# Refining a nanobody against an enterococcal glucose transporter subunit

The target is PTS glucose transporter subunit IIA from Enterococcus.

Target sequence: MIVLDGIFLYLKEGIKVFFYKKNKINLYNPVDGNVKFIDESTDPVFAQKLLGDGFIVEPQKGSIYSPVNGRVTTIFPTKHAIGLTTSNGDELLLHMGINTVEMKGDGFEIFTKENELVTQDTLLAEIDINKIKERGYSSEIIVVITKNEKDFVVLNNIGILPHSKEIGSLSNGM

Starting nanobody, numbered sequentially along the chain: EVQLVESGGGLVQAGGSLRLSCVASGIDVRLYQLAWYRQPPGNERDWVATIFGPFTFYADSVKGRFTVSRDNAKNTLYLQMNSLEPEDTATYYCWDHDHKIWGQGTLVTVSS

This is the structural model for those sequences.
């Protein structure tokens, strides 16, 4: 059985109708900063979308909010990354900085927990941008969609934007 | 100090299966972006699969046939390769993206 997000299908055989009401999944700016396209990431793995489509933000402040309405699924032990899901079952990775796993949690404070319901107004983390840069790392915030072969990110707003502002949505590439 | 050592390569008939291992030292495999790449004879290295925390990612050419996993107790990354095709013939490399370290590679030959 194929599950198609937001698409209603029916089968002629047996007069069966499979309804999956598509919830529009909005994307929100997680941090005050400069919202850019994912291919502008300085990490080639993210820029080439090997881990999925997404977007980045060059942060101006360190308060990190949820980029979606959904649920926290994973908090990495090193606190530099958080996994999220949406009501449609989309999986996202919020990655704070590049190579920041090596900070071993220094400069990161987490304010959420696994299985917590979150919205665009929910503070997830505080990051110390100055410490990240002093240690020689990029503070770039990366959001990627890690589950779904055909989903992609549509950005309607880019540039310098406040946190929690709606900046786009997930789209199904059917 | 970081080392990655691949093993498990060999000769296999088309349609067969093989499991590659990558034993890591100097890192905890749970924490880092770890990947398999392969280099077919006479070609560039191609990305195959990545594991990062609970997330796994696959190149289109191997989806549904290959599975990346790890055994945290053994500090080992695996690549389970099923339904092998002659086009899968390559030297397979383990890669630590965060430390930019390659393993030495293990040769897989798929005969038709």
């Amino acid at each position: 059985m194929i599950v198609l997000d937001g698409i209603f299908l029916y089968l002629k055989e047996g007069i069966k109708v499979f309804f999956y009401k598509k919830n529009k999944i909005n994307l929100y700016n997680p941090v005050d900063g400069n919202v850019k396209f994912i291919d502008e990431s300085t990490d080639p793995v993210f820029a080439q979308k090997l881990l999925g489509d997404g977007f980045i933000v060059e942060p101006q402040k360190g308060s990190i909010y949820s980029p979606v309405n959904g649920r926290v699924t994973t908090i990495f032990p090193t606190k530099h990354a958080i996994g999220l899901t949406t009501s449609n079952g989309d999986e996202l990775l919020l990655h704070m900085g590049i190579n920041t796993v090596e900070m071993k949690g220094d400069g990161f404070e987490i304010f959420t927990k696994e299985n917590e319901l979150v919205t665009q107004d929910t503070l997830l983390a505080e990051i110390d941008i100055n410490k990240i840069k002093e240690r020689g790392y990029s503070s770039e915030i990366i959001v990627v969609i890690t589950k779904n072969e055909k989903d992609f990110v549509v950005l309607n707003n880019i540039g310098i934007l406040p946190h929690s502002k709606e900046i786009g949505s997930l789209s199904n590439g059917m | 100090e970081v080392q990655l050592v691949e093993s498990g390569g060999g000769l296999v008939q088309a349609g067969g299966s093989l499991r590659l291992s990558c034993v890591a030292s100097g890192i905890d495999v749970r924490l880092y972006q770890l990947a398999w790449y392969r280099q077919p004879p006479g070609n560039e290295r191609d990305w195959v699969a990545t594991i990062f925390g609970p997330f796994t990612f696959y190149a289109d050419s191997v989806k549904g046939r290959f599975t990346v996993s790890r055994d945290n107790a053994k500090n080992t990354l695996y690549l389970q390769m099923n339904s092998l095709e002659p086009e899968d013939t390559a030297t397979y490399y383990c890669w630590d993206h965060d430390h930019k370290i390659w393993g030495q590679g293990t040769l897989v030959t798929v005969s038709s």

The structures and outcomes here are all computational predictions, not experimental measurements.

## The three CDR loops

Q: How does the starting binder respond to Gln33Leu/Phe52Tyr/His97Asn, one substitution in each CDR?

A: The calculation favors this design, making it the best design so far. Leu33 packs against target Val45, which glutamine only brushed. Tyr52 keeps phenylalanine's contacts with target Phe76, Leu93 and His95, and adds hydrogen bonds to His80 and His95. Asn97 preserves a hydrogen bond to target Asp43. Firmer packing and the added bonds may both help, but their effects cannot be separated.

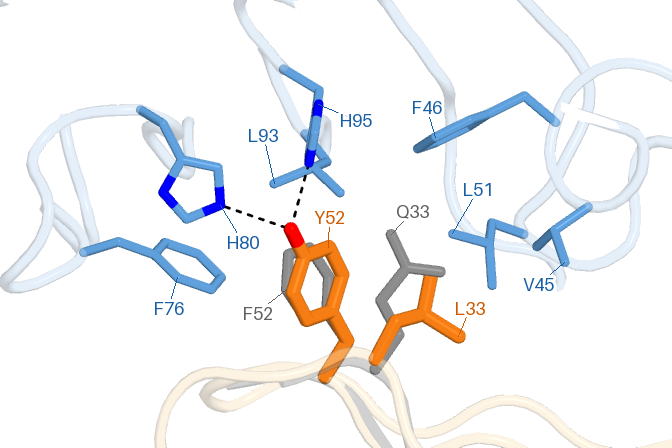
Phe52Tyr and Gln33Leu, with old side chains gray, new ones orange, and target residues including Val45, His80 and His95 blue. Only one of the repeated predictions is pictured each time, with dashes for its possible hydrogen bonds; the description keeps to bonds found in a majority of the models.

Q: Building on that design, what does Tyr32Arg/Tyr52Leu do in CDR1 and CDR2?

A: It is strongly disfavored. Arg32 forms a salt bridge with target Glu102 but gives up tyrosine's packing against target Val101 and Glu102 and its bond to Lys104. Leu52 reaches only target Phe76. One charge pair probably cannot repay so much lost contact.

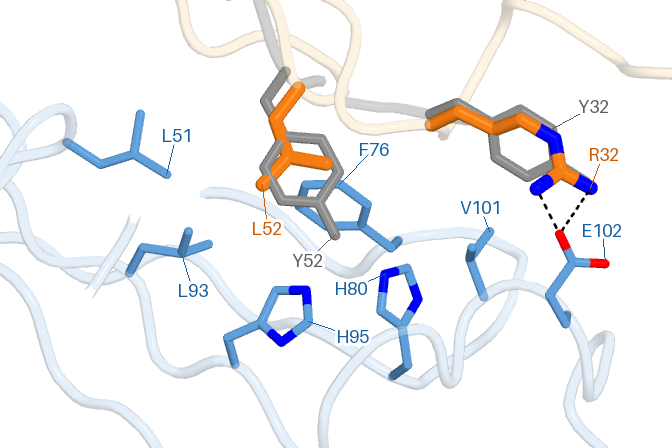
Tyr52Leu and Tyr32Arg with target Phe76, Leu93, His95, Val101 and Glu102.

Q: What about Phe57Gln/Asn97Asp/Asp98Tyr, in CDR2 and CDR3?

A: The calculation disfavors it. Gln57 still touches target Leu51 and bonds to the backbone of target Thr146, where phenylalanine packed. Tyr98 trades target Val101 for Asn99 and Glu102. Asp97 replaces a hydrogen bond to target Asp43 with a nearby like charge, so repulsion is one plausible cost.

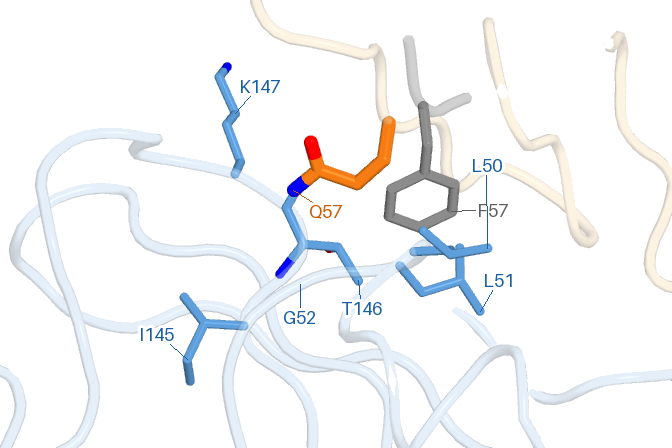
Phe57Gln beside target Leu50, Leu51 and Thr146.

Q: How does Phe57Trp/His99Asn fare in the same two loops?

A: This pair is favored and joins the best design so far. Trp57 retains the packing against target Leu51 and Thr146 and adds a hydrogen bond to the Leu51 backbone, which its ring NH can donate and phenylalanine's ring cannot. Binder position 99 only grazes target Glu102 before and after. The contacts point to tryptophan, though it is not tested alone.

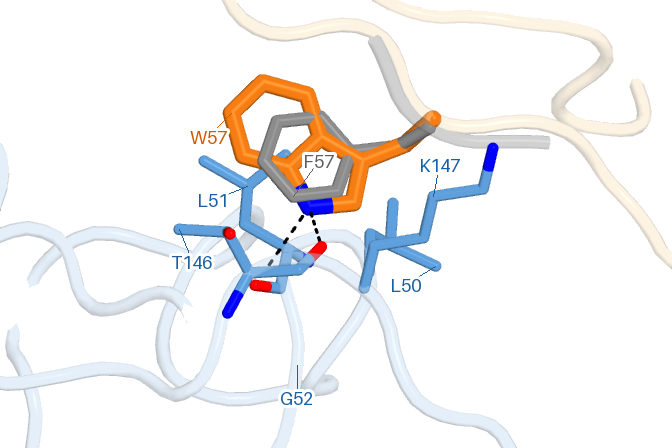
Phe57Trp near target Leu51, Gly52 and Thr146.

Q: What follows from Phe55Tyr/Asn97Val, again in CDR2 and CDR3?

A: The design is disfavored by a wide margin. Val97 stays against target Val45 but cannot hydrogen-bond to target Asp43, and binder Leu33 shifts from target Val45 to Leu51. Tyr55 meets target Leu93 and Thr146 as phenylalanine did, with no target bond for its hydroxyl. The missing bond at 97 or an unsatisfied polar group at 55 could be responsible.

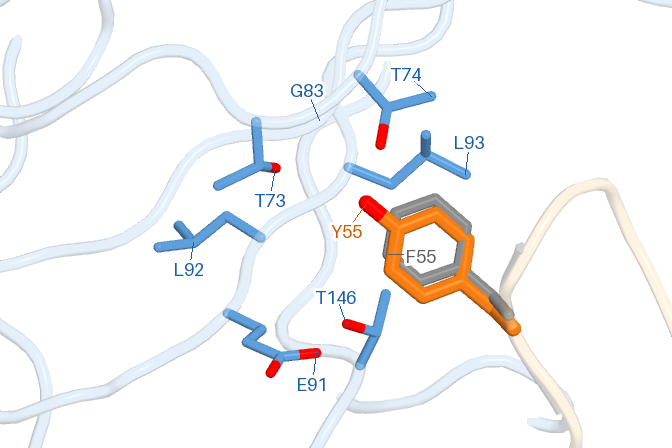
Phe55Tyr among target Thr74, Gly83, Leu93 and Thr146.

Q: Where does Pro54Ala/Asp98Asn/Asn99His leave the binder?

A: It comes out disfavored. In CDR3, Asn98 exchanges packing against target Val101 for a hydrogen bond to target Asn99, and binder His99 bonds to target Glu102. In CDR2, Ala54 loses proline's contacts with target Thr74 and Phe76. The lost packing, and perhaps proline's rigidity, seems to outweigh the new bonds.

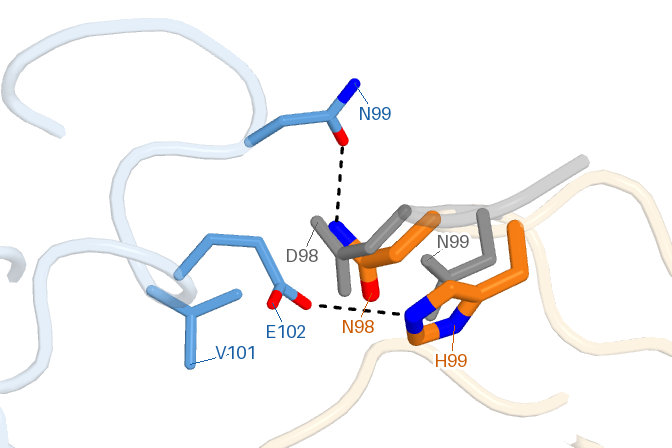
Asp98Asn and Asn99His with target Asn99, Val101 and Glu102.

Q: What happens with Tyr32Phe/Tyr52Ser/Asn97Arg, spread over all three loops?

A: The calculation strongly disfavors it and finds no reliable placement for the binder, so new contacts cannot be described. Chemically, Phe32 lacks tyrosine's hydroxyl for bonding to target Glu102, Ser52 is much smaller than the ring that lay against target Phe76, Leu93 and His95, and Arg97 is far longer than the asparagine beside target Asp43. Any of these might contribute.

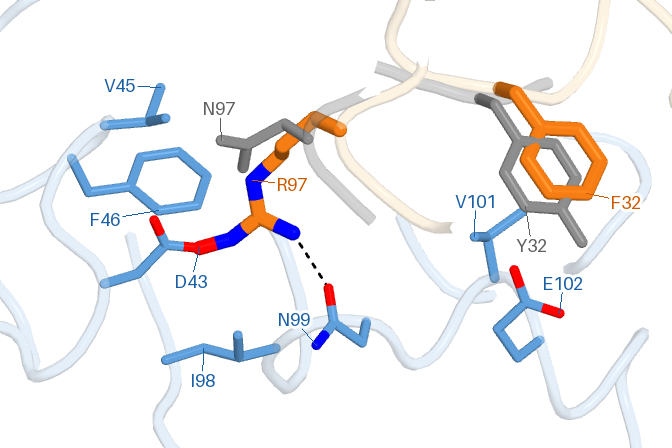
Asn97Arg and Tyr32Phe with target Asp43, Val45, Val101 and Glu102.

## Around target Leu51 and Phe76

Q: How are two methionines, Leu33Met/Tyr52Met, received in CDR1 and CDR2?

A: They are favored, and both carry forward in the best design so far. Met33 packs against target Phe46 and Leu51, whereas leucine touched Val45. Met52 keeps target Phe76, Leu93 and His95 while giving up tyrosine's hydrogen bonds, and binder Phe55 gains contact with Phe76. Flexible nonpolar chains may fit this hydrophobic surface well. In this pairing, at least, the bonds to the target histidines are dispensable.

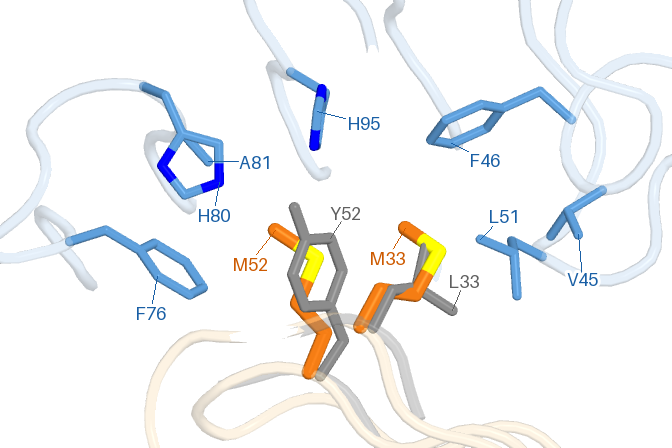
Tyr52Met and Leu33Met amid target Phe46, Leu51, Phe76 and His95.

Q: With those in place, what is the effect of Tyr32Asn/Thr50His/Asn99Glu, one in each loop?

A: This combination is heavily disfavored. Asn32 still bonds to target Glu102 but loses the ring's packing there and on target Val101. His50 keeps target Leu51 and adds Val45. Binder Asn99 by now hydrogen-bonds to Glu102, and Glu99 puts a like charge there instead, with binder Asp98 also close. Repulsion and lost aromatic packing are likely costs.

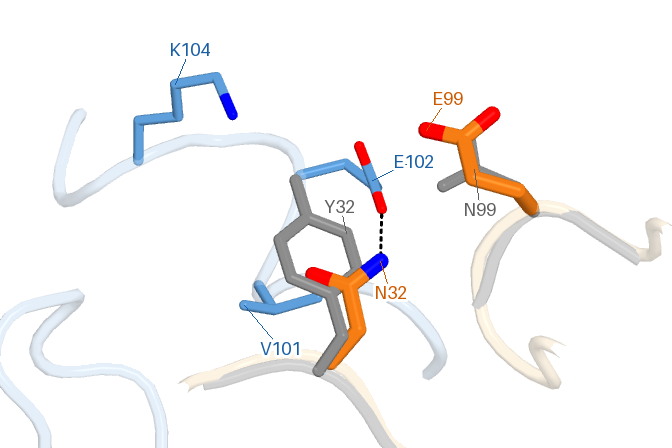
Tyr32Asn and Asn99Glu beside target Val101, Glu102 and Lys104.

Q: What does the calculation make of Leu31Asn/Gly53Ile, in CDR1 and CDR2?

A: It strongly disfavors the pair. Asn31 touches target Thr78 instead of Pro77, while position 53 only skims target Phe76 either way. These contacts explain little. Glycine may allow a loop shape that isoleucine resists.

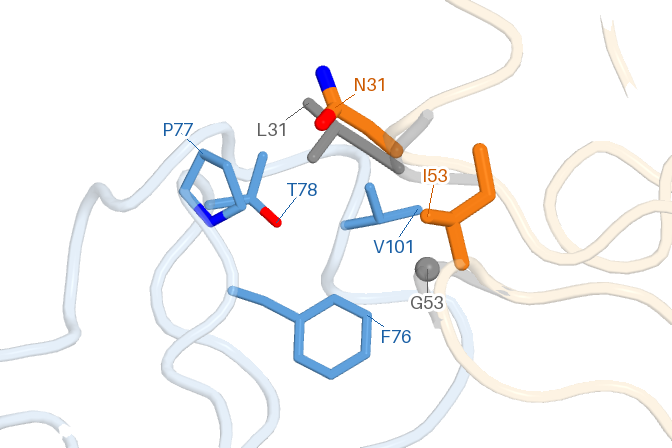
Leu31Asn and Gly53Ile near target Phe76, Pro77 and Thr78.

Q: And Leu31Gln/Met52His, in the same loops?

A: This design is also strongly disfavored. Gln31 keeps target Pro77 and adds Thr78. His52 retains target Phe76 and hydrogen-bonds to target His80 and His95, but no longer packs against Leu93 or His95. Leucine lost the same packing, while phenylalanine, tyrosine and methionine all make it, suggesting that position 52 needs to span this patch.

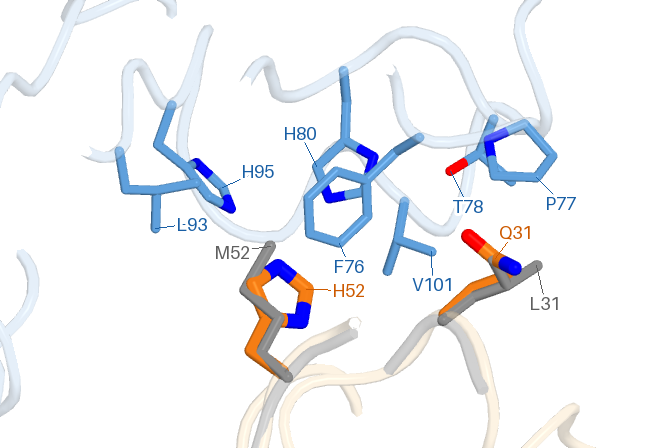
Met52His and Leu31Gln with target Phe76, Pro77, His80, Leu93 and His95.

Q: What if tryptophan changes loops, through Met33Trp/Trp57Phe?

A: The result is sharply disfavored. Trp33 adds target Asp43 and Val45 to methionine's contacts, but binder Met52 loses target His95. Phe57 gives up the backbone bond to target Leu51 and the contact tryptophan now has with target Leu93. Bulk at 33 may disturb nearby packing, and the smaller ring at 57 may add to the cost.

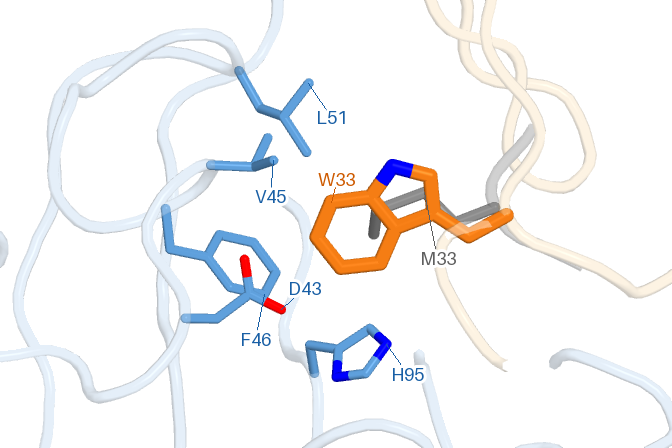
Met33Trp among target Asp43, Val45, Phe46, Leu51 and His95.

Q: How does Thr50Met/Gly53Trp, entirely within CDR2, compare?

A: The calculation disfavors it heavily. Met50 keeps target Leu51 and adds Val45, and Trp53, like glycine, hardly meets target Phe76. The contacts do not account for the drop. Every design that enlarges either position fares poorly, which hints at limited room or loop strain.

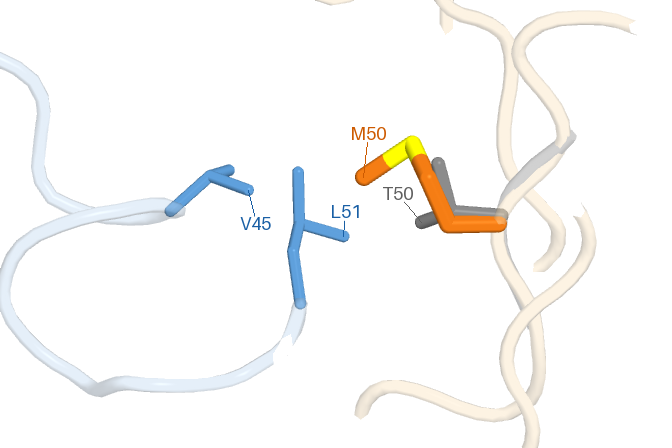
Thr50Met next to target Val45 and Leu51.

Q: What comes of Leu31Trp/Phe55Leu/Asn99His, across the three loops?

A: It is disfavored by a large margin. Trp31 adds target Phe76 to its Pro77 contact, and His99 keeps the bond to target Glu102. Leu55, however, holds only target Leu93, where phenylalanine also covered Phe76, Gly83 and Thr146. Losing that broad aromatic face is the most apparent explanation, although the substitution is not isolated.

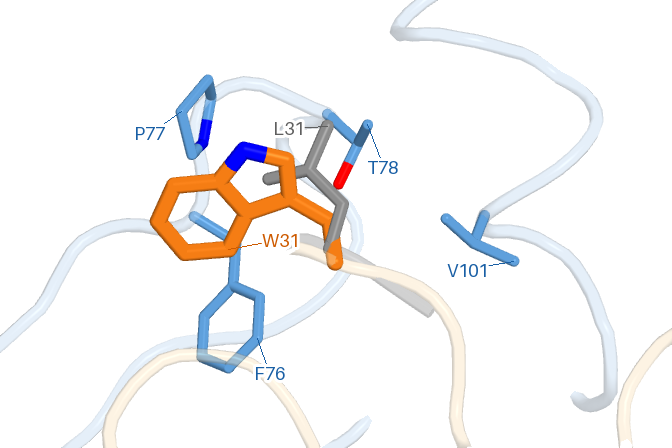
Leu31Trp beside target Phe76, Pro77 and Thr78.

## CDR3 and the polar edge

Q: What do two tyrosines, Gly53Tyr/Asp98Tyr, bring to CDR2 and CDR3?

A: They give a strongly disfavored design. Tyr98 leaves target Val101 for Asn99, Glu102 and Tyr137, hydrogen-bonding to the last. Tyr53 makes scarcely any contact, and binder Met33 loses target Phe46. As with the other replacements of Gly53, a disturbed loop is possible, and the new contacts at 98 do not rescue the design.

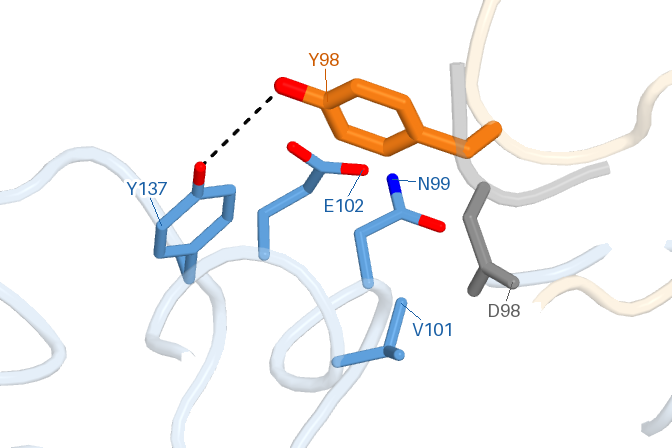
Asp98Tyr with target Asn99, Val101, Glu102 and Tyr137.

Q: How does changing CDR3's charges with Asp98Asn/Lys100Asp turn out?

A: The calculation disfavors it. Asn98 keeps target Val101 and gains a bond to target Asn99. Lys100 lay loosely near target Asp43, whereas Asp100 has no consistent partner, and binder Asn97 loses its bond to Asp43. Swapping a positive charge for a negative one near that acid may unsettle the loop.

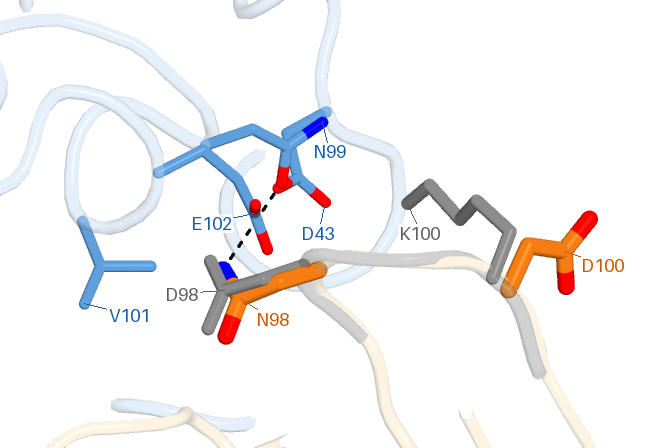
Asp98Asn and Lys100Asp near target Asp43, Asn99 and Val101.

## CDR1 and CDR2 beside target Leu51

Q: What is the verdict on Leu31Thr/Met33Leu, both in CDR1?

A: It is roughly a tie, so the best design so far stands. Thr31 keeps target Pro77 and adds Phe76 and Thr78, while Leu33 matches methionine's contacts with target Phe46 and Leu51. Binder Lys100 gains a salt bridge to target Asp43 without a net benefit. Both substituted positions appear to allow some variety, unless their effects cancel.

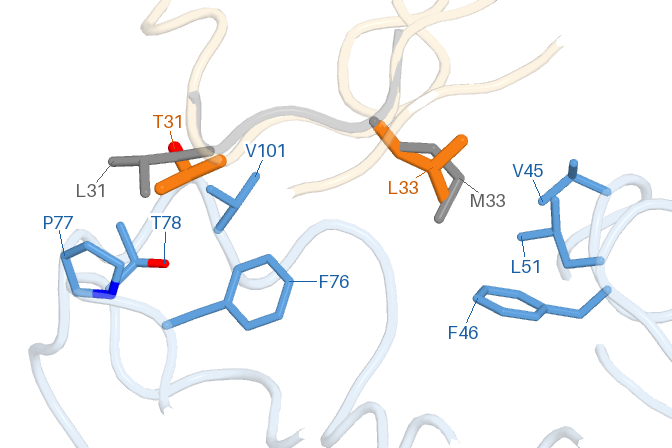
Leu31Thr and Met33Leu with target Phe46, Leu51, Phe76, Pro77 and Thr78.

Q: How does the binder take Thr50Asp/Asn99His, in CDR2 and CDR3?

A: The design is strongly disfavored, and the modelled complex is too uncertain to read contacts from. Previously, Thr50 rested against target Leu51 and binder Asn99 bonded to target Glu102. Other designs reach a defined pose with His99, so the likelier problem is Asp50 placing a charge against a hydrophobic surface.

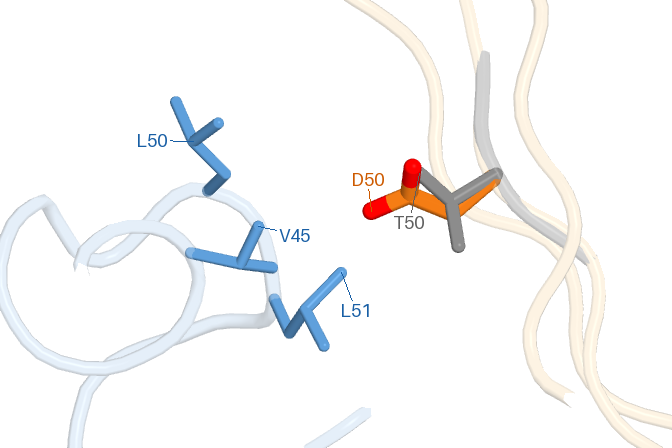
Thr50Asp, laid onto the earlier design's pose, with target Val45, Leu50 and Leu51.

## The whole interface

The best design overall is the one reached with Leu33Met/Tyr52Met. It differs from the start by Gln33Met/Phe52Met/Phe57Trp/His97Asn/His99Asn, is strongly favored over it, and has a confidently predicted interface.

Final sequence: EVQLVESGGGLVQAGGSLRLSCVASGIDVRLYMLAWYRQPPGNERDWVATIMGPFTWYADSVKGRFTVSRDNAKNTLYLQMNSLEPEDTATYYCWDNDNKIWGQGTLVTVSS

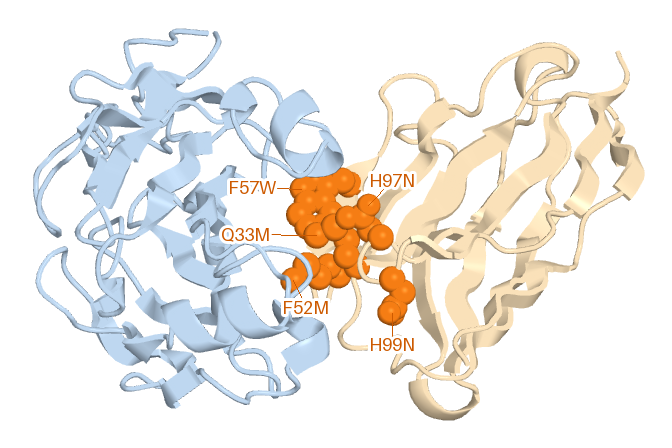
The final complex, with the target pale blue, the binder pale orange, and side chains that differ from the start as orange spheres.

The predictions favor a hydrophobic center with polar bonds around it, though each position's role is inferred from grouped substitutions. Binder position 52 does best with a side chain spanning target Phe76, Leu93 and His95, as methionine does, while methionine or leucine at 33 covers target Phe46 and Leu51. Binder Pro54 and Phe55 extend the packing around target Phe76. Framework Trp47 meets target Leu50, and Trp57 combines packing with a bond to the target's Leu51 backbone.

Around that center, the predictions favor binder Tyr32 against target Val101 and Glu102, Asp98 against Val101, and neutral hydrogen-bonding residues at binder 97 and 99 facing target Asp43 and Glu102. They disfavor designs that add acids at binder 50, 97, 99 or 100, enlarge Thr50 or Gly53, put tryptophan at 33, or give up packing at 32, 52, 54 or 55, even when new polar contacts appear in exchange.